Mutations in a minibinder against a four helix bundle protein

A lone tyrosine stood among the leucines, methionines and lysines lining the binding site of the target, a four helix bundle protein from Flavobacteriaceae. The binder was a two-helix design of 63 residues. All structures and effects on binding were a computer model's estimates, and none was measured.

Target sequence: MKFDLESRLIQFSVDIIKVADHSMNNSYSSNHLCKQLIRSSTTAALNYGKAQSAESHKDFLHKMKIALKELKESMMNLKIQKGASLIKNKTEVEN

Starting binder: MSLPQIEFNLWLLRAQRRAIAALRDAVGSREIKRAARELIASYDEQIREYEALRREARREAAQ

Predicted structure:
Amino acid sequence: MKFDLESRLIQFSVDIIKVADHSMNNSYSSNHLCKQLIRSSTTAALNYGKAQSAESHKDFLHKMKIALKELKESMMNLKIQKGASLIKNKTEVEN
Amino acid sequence: MSLPQIEFNLWLLRAQRRAIAALRDAVGSREIKRAARELIASYDEQIREYEALRREARREAAQ
């Protein structure tokens, strides 16, 4: 079981969904951004899994580039959330 | 940002970093390894910034 890559990726995706559902119930207020984070994270994991069974070297490289692109987008989303939080704090102080 | 939001974002950054590191180690392509290393460095920067936010939030909660 622990050597079954498909099972590990399914569990990884399940864990992300559970944690994201908790965050969507709190003041982590943008359902859209949270859903984008879930999608980016699971897409990266799935493309990594697909690459492990790639049918050609070219197909393997393509899927790896997609996974990296999605992860970069996820990181940029978290950077935006941090930036938005810092602006909110400045507004509260100036009040 | 609330402490639960900071904890979630840190967990996600760390999980994604683990996936990138696994990709880096599994591939033979030098192009992909280099791209993965560069992305890990960017993730480590964001992790450090979020860790600082967590420390500040924990200090405020302990007052």
């Amino acid at each position: 079981m622990k050597f079954d890559l498909e099972s590990r990726l399914i569990q990884f995706s399940v864990d992300i969904i559970k944690v994201a559902d908790h965050s969507m119930n709190n003041s982590y207020s943008s359902n859209h951004l949270c859903k984008q984070l879930i999608r980016s994270s699971t897409t990266a994991a799935l493309n990594y899994g697909k690459a492990q069974s790639a049918e050609s070297h070219k197909d393997f490289l393509h899927k790896m580039k997609i996974a990296l692109k999605e992860l970069k987008e996820s990181m940029m989303n978290l950077k935006i959330q941090k930036g938005a939080s810092l602006i909110k704090n400045k507004t509260e102080v100036e009040n | 940002m609330s402490l639960p939001q900071i904890e979630f974002n840190l967990w996600l950054l760390r999980a994604q970093r683990r996936a990138i590191a696994a990709l880096r180690d599994a591939v033979g392509s030098r192009e992909i390894k280099r791209a993965a290393r560069e992305l890990i460095a960017s993730y480590d920067e964001q992790i450090r910034e979020y860790e600082a936010l967590r420390r500040e939030a924990r200090r405020e909660a302990a007052q």

Each round mutated the working design, the best binder up to that point, and was compared with it. Mutated positions always belong to the binder.

(1) The first round changed E to I at position 31 and E to D at position 49. The glutamates had formed salt bridges with target K65 and K82, respectively. In predicted binding, the variant was inferior to the working design. It had no reliable placement, perhaps because isoleucine has no charge and aspartate has less reach.

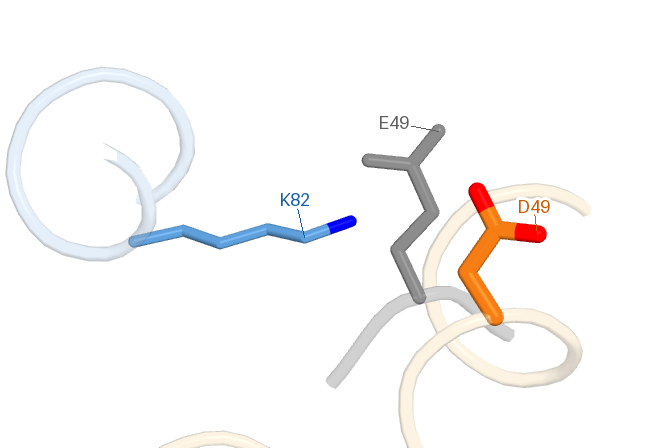
E to D at position 49 near target K82, with the old side chain gray, the new one orange and target residues blue. In every panel, a dashed line is a polar contact in that particular model; the text follows the consensus of the predictions, so the two can differ.

(2) Four mutations came together: F to Q at position 8, W to K at 11, Q to R at 16 and I to V at 32. F8 had touched target V19 and A20, W11 target D15 and I16, and I32 target K65, while Q16 hydrogen-bonded to target S41 and S74. Predicted binding was reduced. The pose was uncertain; replacing aromatic rings with polar groups may have sacrificed hydrophobic contact.

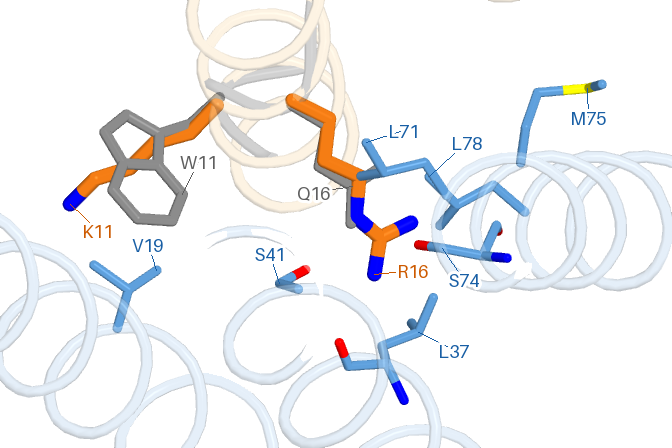
Q to R at position 16 and W to K at 11, overlaid on the earlier pose, with target V19, L37, S41 and S74.

(3) This round changed W to F at position 11, beside target D15 and I16, and L to W at position 39, against target L71 and K72. The modelled interaction became weaker. No dependable complex emerged to show whether the smaller ring or the added bulk was responsible.

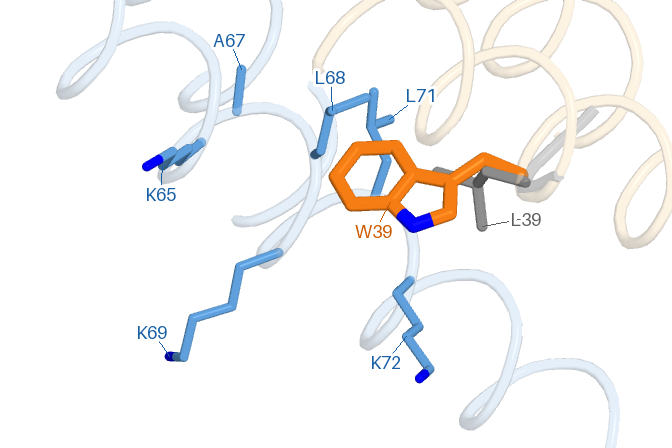
L to W at position 39, overlaid on the earlier pose, with target L68, L71 and K72.

(4) Q to V at position 5 accompanied N to D at position 9. Q5 had no consistent target contact, whereas N9 touched target L78 and hydrogen-bonded to target Q81. The computed effect on binding was unfavorable. Placement was unresolved, though a charge beside leucine was a plausible liability.

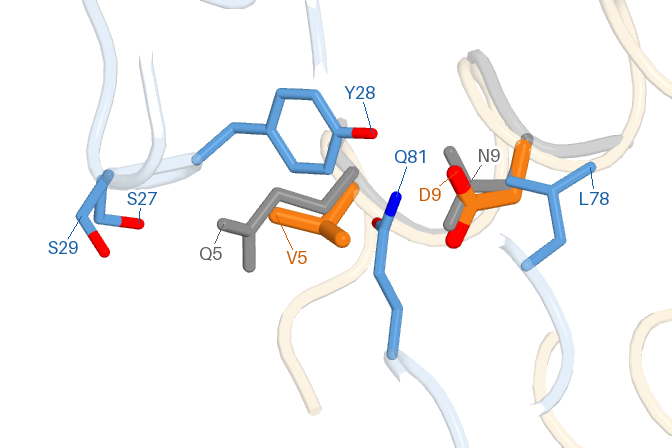
Q to V at position 5 and N to D at 9, overlaid on the earlier pose, with target L78 and Q81.

(5) N to D at position 9 was combined with W to L at 11, L to F at 23 and S to A at 42. N9 and W11 had the contacts described above, L23 lay against target Y48, M64 and L68, and S42 grazed target M75. The prediction was impaired binding. Without a trustworthy pose, the cause remained unclear.

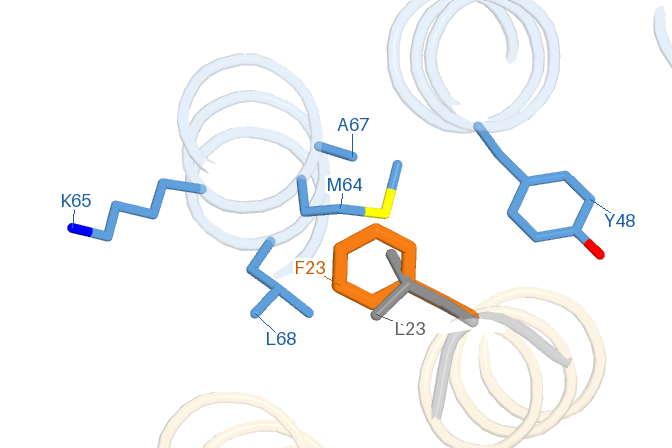
L to F at position 23, overlaid on the earlier pose, with target Y48, M64 and L68.

(6) The mutations were L to F at position 13, E to S at 31, Y to M at 43 and L to V at 53. L13, E31 and L53 had met target L78, K65 and K82, respectively, and Y43 hydrogen-bonded to the backbone of target L71. The variant was predicted to be a poorer binder. Its pose was doubtful, and it lacked the groups that had made the salt bridge and backbone bond.

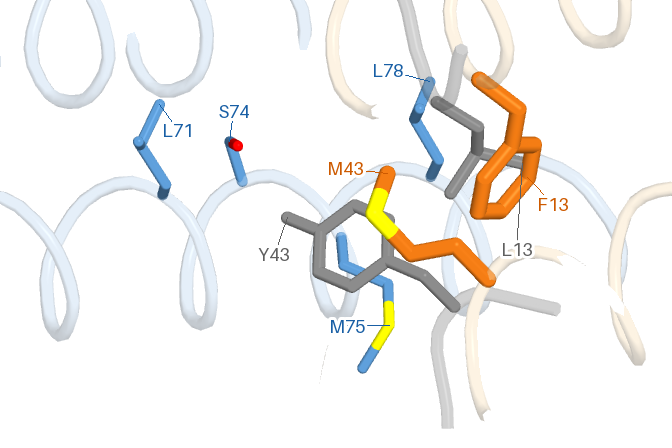
Y to M at position 43 and L to F at 13, with target L71, M75 and L78.

(7) This round changed L to F at position 23, E to R at 31, Y to H at 43 and Y to F at 50. L23 had contacted target Y48, M64 and L68, E31 paired with target K65, and the tyrosines bonded to the backbone at target L71 and L78. Modelled binding was inferior. No clear pose resulted; lost hydroxyls and a positive charge near lysine were possible causes.

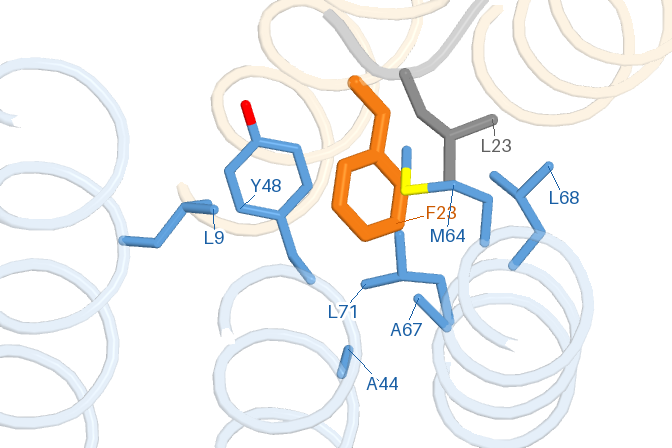
L to F at position 23, with target Y48, M64, L68 and L71.

(8) L to F at position 13 was tested alone, replacing a leucine that rested against target L78. Expected binding was reduced. The binder could not be placed with confidence, hinting that a rigid ring fitted here less well than leucine.

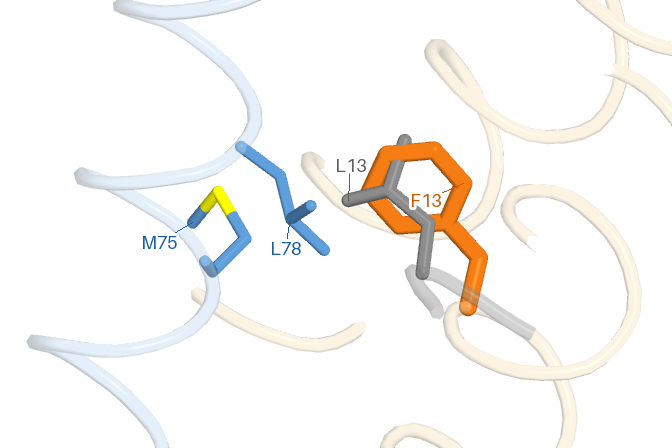
L to F at position 13, with target M75 and L78.

(9) A to E at position 35 was paired with S to Q at position 42. The small original residues had only brushed target L68 and M75, respectively. The predicted interaction became stronger, and both mutations entered the working design. Q42 now lay against target M75, while E35 lightly touched target K65 and L68. Longer reach probably helped, although neither mutation was isolated.

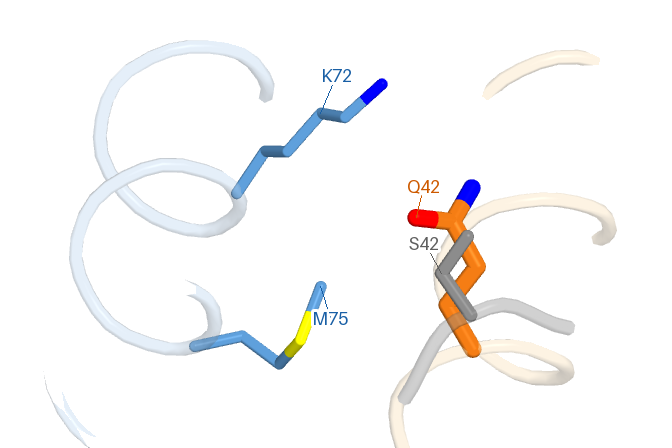
S to Q at position 42, with target K72 and M75.

(10) A to Q at position 26 replaced an alanine that just reached target Y48. The computed effect on binding was strongly favorable, and the mutation was kept. Q26 hydrogen-bonded to target Y48 and Q52 and touched target M64, while binder V27 gained target L61. These additions apparently outweighed the loss of the salt bridge between binder E31 and target K65.

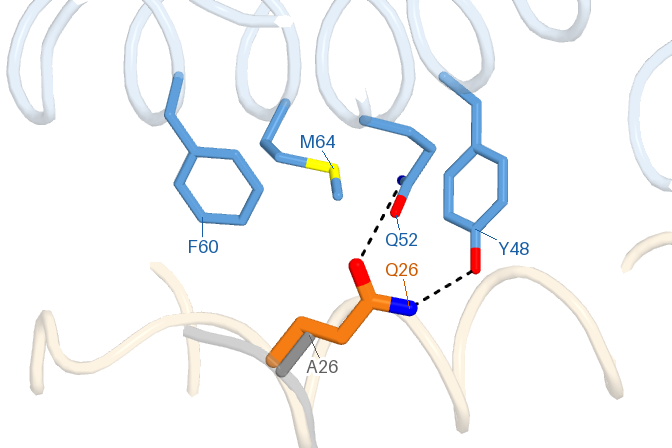
A to Q at position 26, the old binder overlaid on the new pose, with target Y48, Q52 and M64.

(11) Q to V at position 46 shortened a side chain that touched target M75 and K79. The model indicated impaired binding. V46 retained only target M75, and the distant binder Q26 lost its hydrogen bonds. Either loss could have contributed.

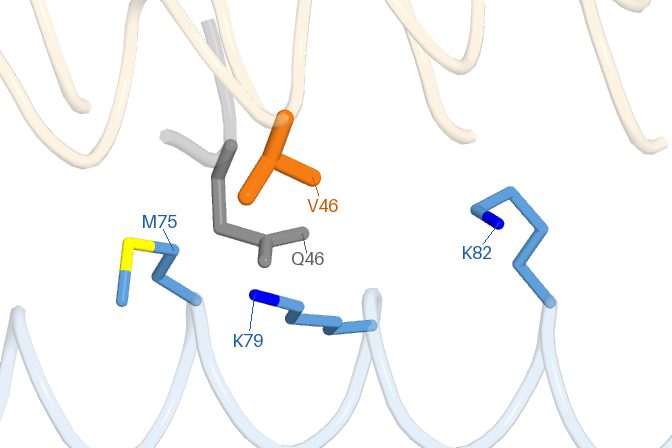
Q to V at position 46, with target M75, K79 and K82.

(12) L to F at position 12 was combined with Q to F at position 16. L12 had contacted target I16 and L37; Q16 touched target L71 and hydrogen-bonded to target S41 and S74. The variant was predicted to be a far poorer binder. No credible pose was available to explain why.

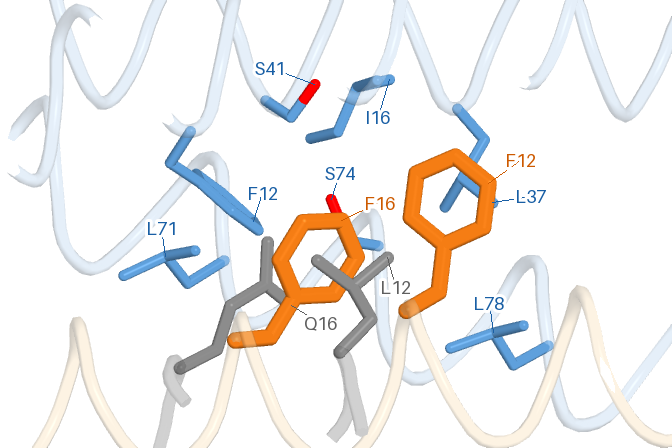
Q to F at position 16 and L to F at 12, with target I16, L37, S41 and S74.

(13) L to F at position 12 and Q to F at 16 returned, alongside F to T at 8 and Q to V at 46. F8 had lain against target I16 and V19; the others had the contacts given in rounds 11 and 12. In predicted binding, the variant was superior, and all four mutations were carried forward. Binder F12 covered target I16, V19, A20 and L37, and binder F16 met target F12, I16, L37, S41, L71 and S74. T8 skimmed target V19 and S23, V46 touched target M75 and K79, and binder Q26 lost its hydrogen bonds. Shrinking position 8 may have made room for the new rings, but only the combination was shown to help.

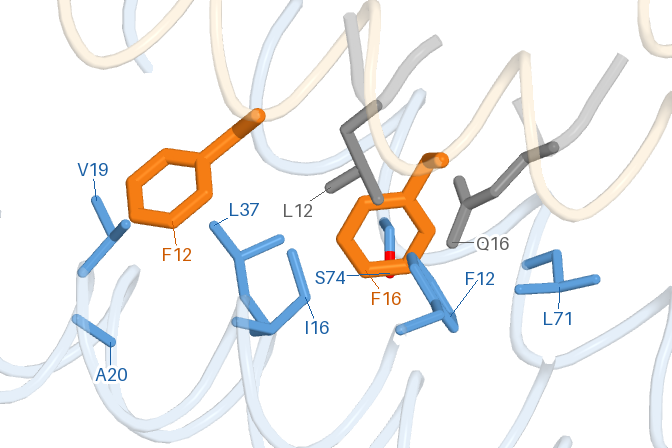
Q to F at position 16 and L to F at 12, with target F12, I16, V19, L37 and L71.

(14) Q to K at position 26 came with I to Y at position 32. Q26 had by then settled against target L5, and I32 against target L61, M64 and L68. Modelled binding was greatly reduced. The binder adopted a different pose, with K26 making no lasting contact and Y32 meeting target H57 and K58. Tyrosine may have been too large for the aliphatic patch.

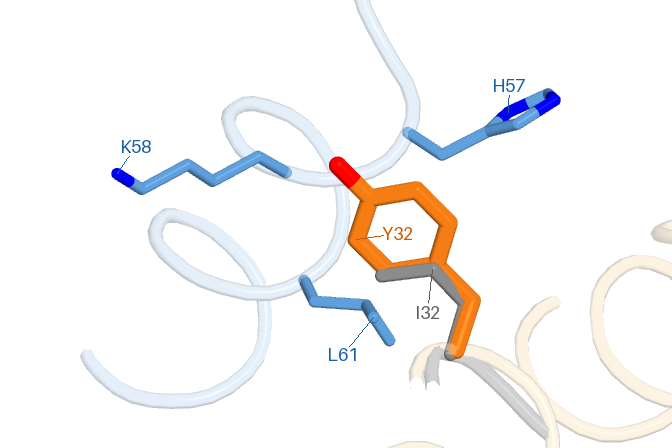
I to Y at position 32, the old binder overlaid on the new pose, with target H57, K58 and L61.

(15) E to R at position 49 reversed the charge of a residue touching target K82. The predicted interaction became much weaker. The binder docked differently, with R49 against target M1, possibly because the lysine repelled arginine in the original arrangement.

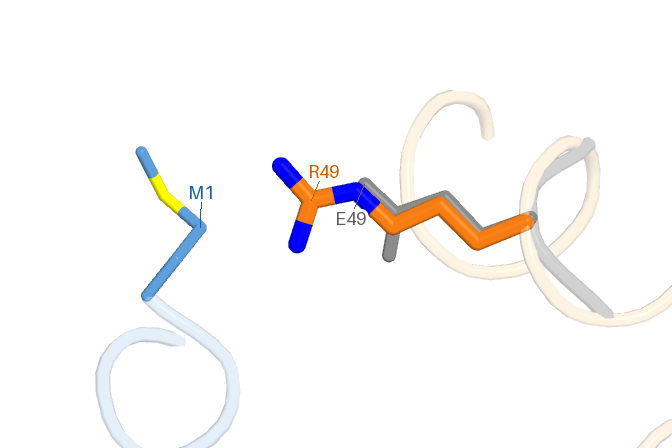
E to R at position 49, the old binder overlaid on the new pose, with target M1.

(16) The mutations were N to D at position 9, F to L at 12, F to Q at 16 and Q to A at 26. N9 had touched target L78, Q26 target L5, and the phenylalanines the surface around target I16 and L37. The computed effect on binding was strongly unfavorable. L12 kept only target V19, Q16 touched target L71 and bonded to S74, and D9 and A26 made only glancing contacts. Reduced hydrophobic coverage was a likely contributor.

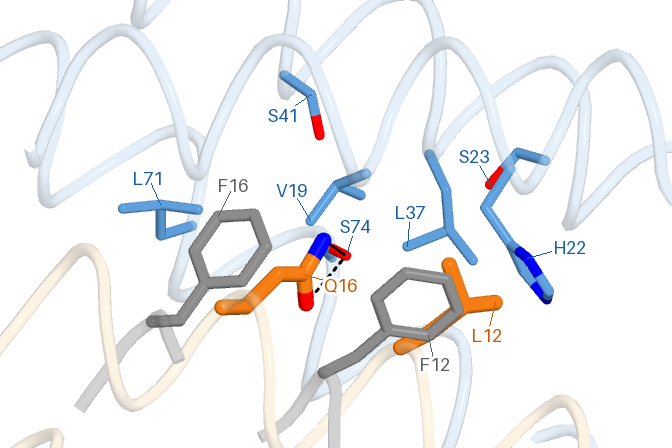
F to Q at position 16 and F to L at 12, with target V19, L37, L71 and S74.

(17) F to A at position 16 accompanied Q to E at position 42. F16 had spanned target F12, I16, L37, S41, L71 and S74, and Q42 touched target M75. The prediction was severely impaired binding. A16 had no persistent contact, whereas E42 kept target M75 and added a salt bridge to K72. The missing ring was therefore the likelier cause.

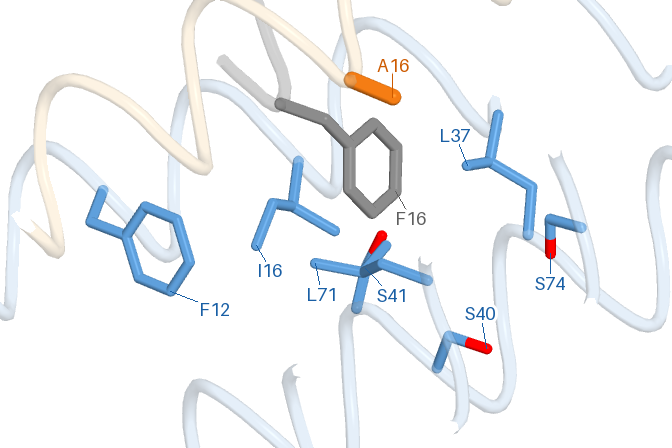
F to A at position 16, with target F12, I16, L37 and L71.

(18) M to F at position 1 was paired with E to T at position 49. Binder M1 had touched target Q81 and S85, with a backbone hydrogen bond to the serine, and E49 touched target K82. The variant was expected to be a far poorer binder. The pose shifted, leaving F1 against target S85 and T49 against target M75. Losing the original contacts may have loosened this end of the interface.

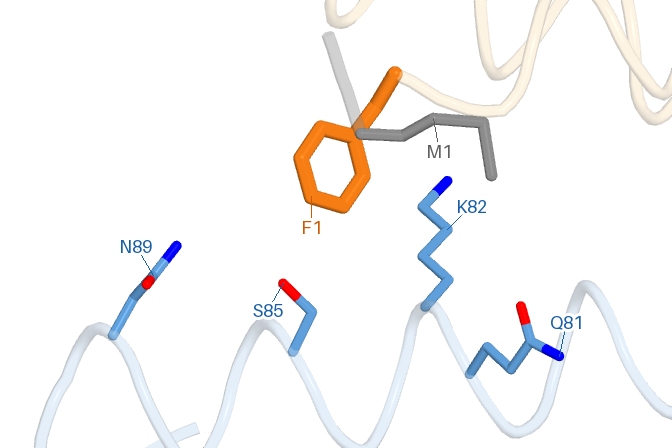
M to F at position 1, with target Q81, K82 and S85.

(19) Y to W at position 43 replaced a tyrosine that hydrogen-bonded to the backbone of target L71 and M75. Modelled binding was inferior to that of the working design. W43 touched target L71, S74 and M75 without those bonds, and binder L39 lost target L71. A larger ring apparently could not substitute for the hydroxyl.

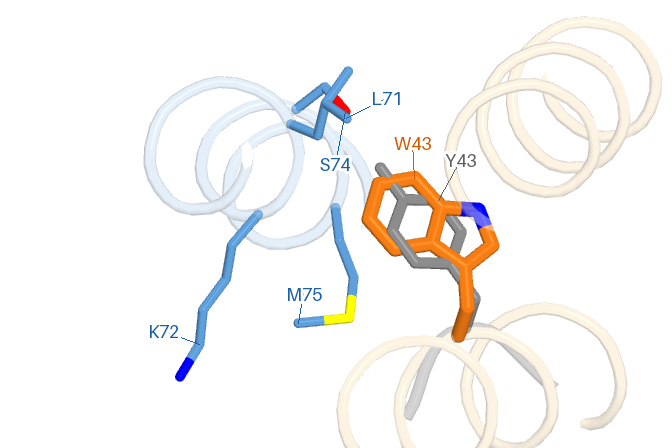
Y to W at position 43, with target L71, S74 and M75.

The best design came from round 13 and also carried the mutations of rounds 9 and 10. Its interface was modelled with confidence, and its predicted binding far exceeded that of the starting binder.

Final binder: MSLPQIETNLWFLRAFRRAIAALRDQVGSREIKREARELIAQYDEVIREYEALRREARREAAQ

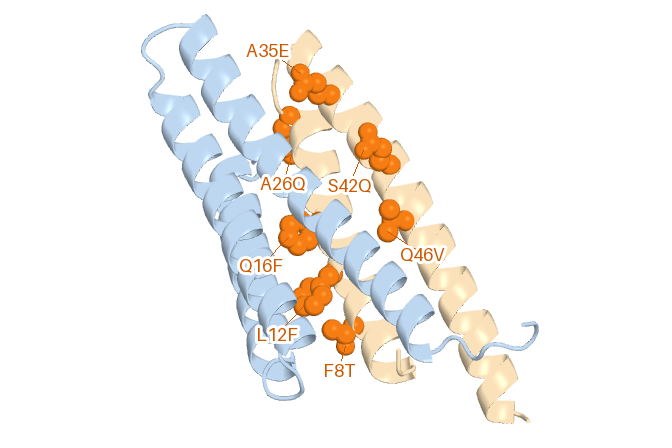
The final complex, with the target pale blue, the binder pale orange and side chains differing from the start as orange spheres.

For this target, the predictions favored a hydrophobic center: phenylalanines at binder positions 12 and 16 over target F12, I16, V19, L37 and L71, accepted only together with T8 and V46. Around it they favored binder W11 against target D15 and I16, L13 against target L78, and I32 against target L61, M64 and L68. Polar anchors came from binder Y43 and Y50, which bonded to the target backbone, and E35, which paired with target K65. Glutamine was preferred to alanine at position 26, although its hydrogen bonds did not persist.

The clearest mutations to avoid, each tested alone, were phenylalanine at position 13, tryptophan at 43 and arginine at 49, where glutamate better suited target K82. Valine at 46 was disfavored without its partners, as were the two phenylalanines, so the predictions favored keeping those mutations as a set with T8.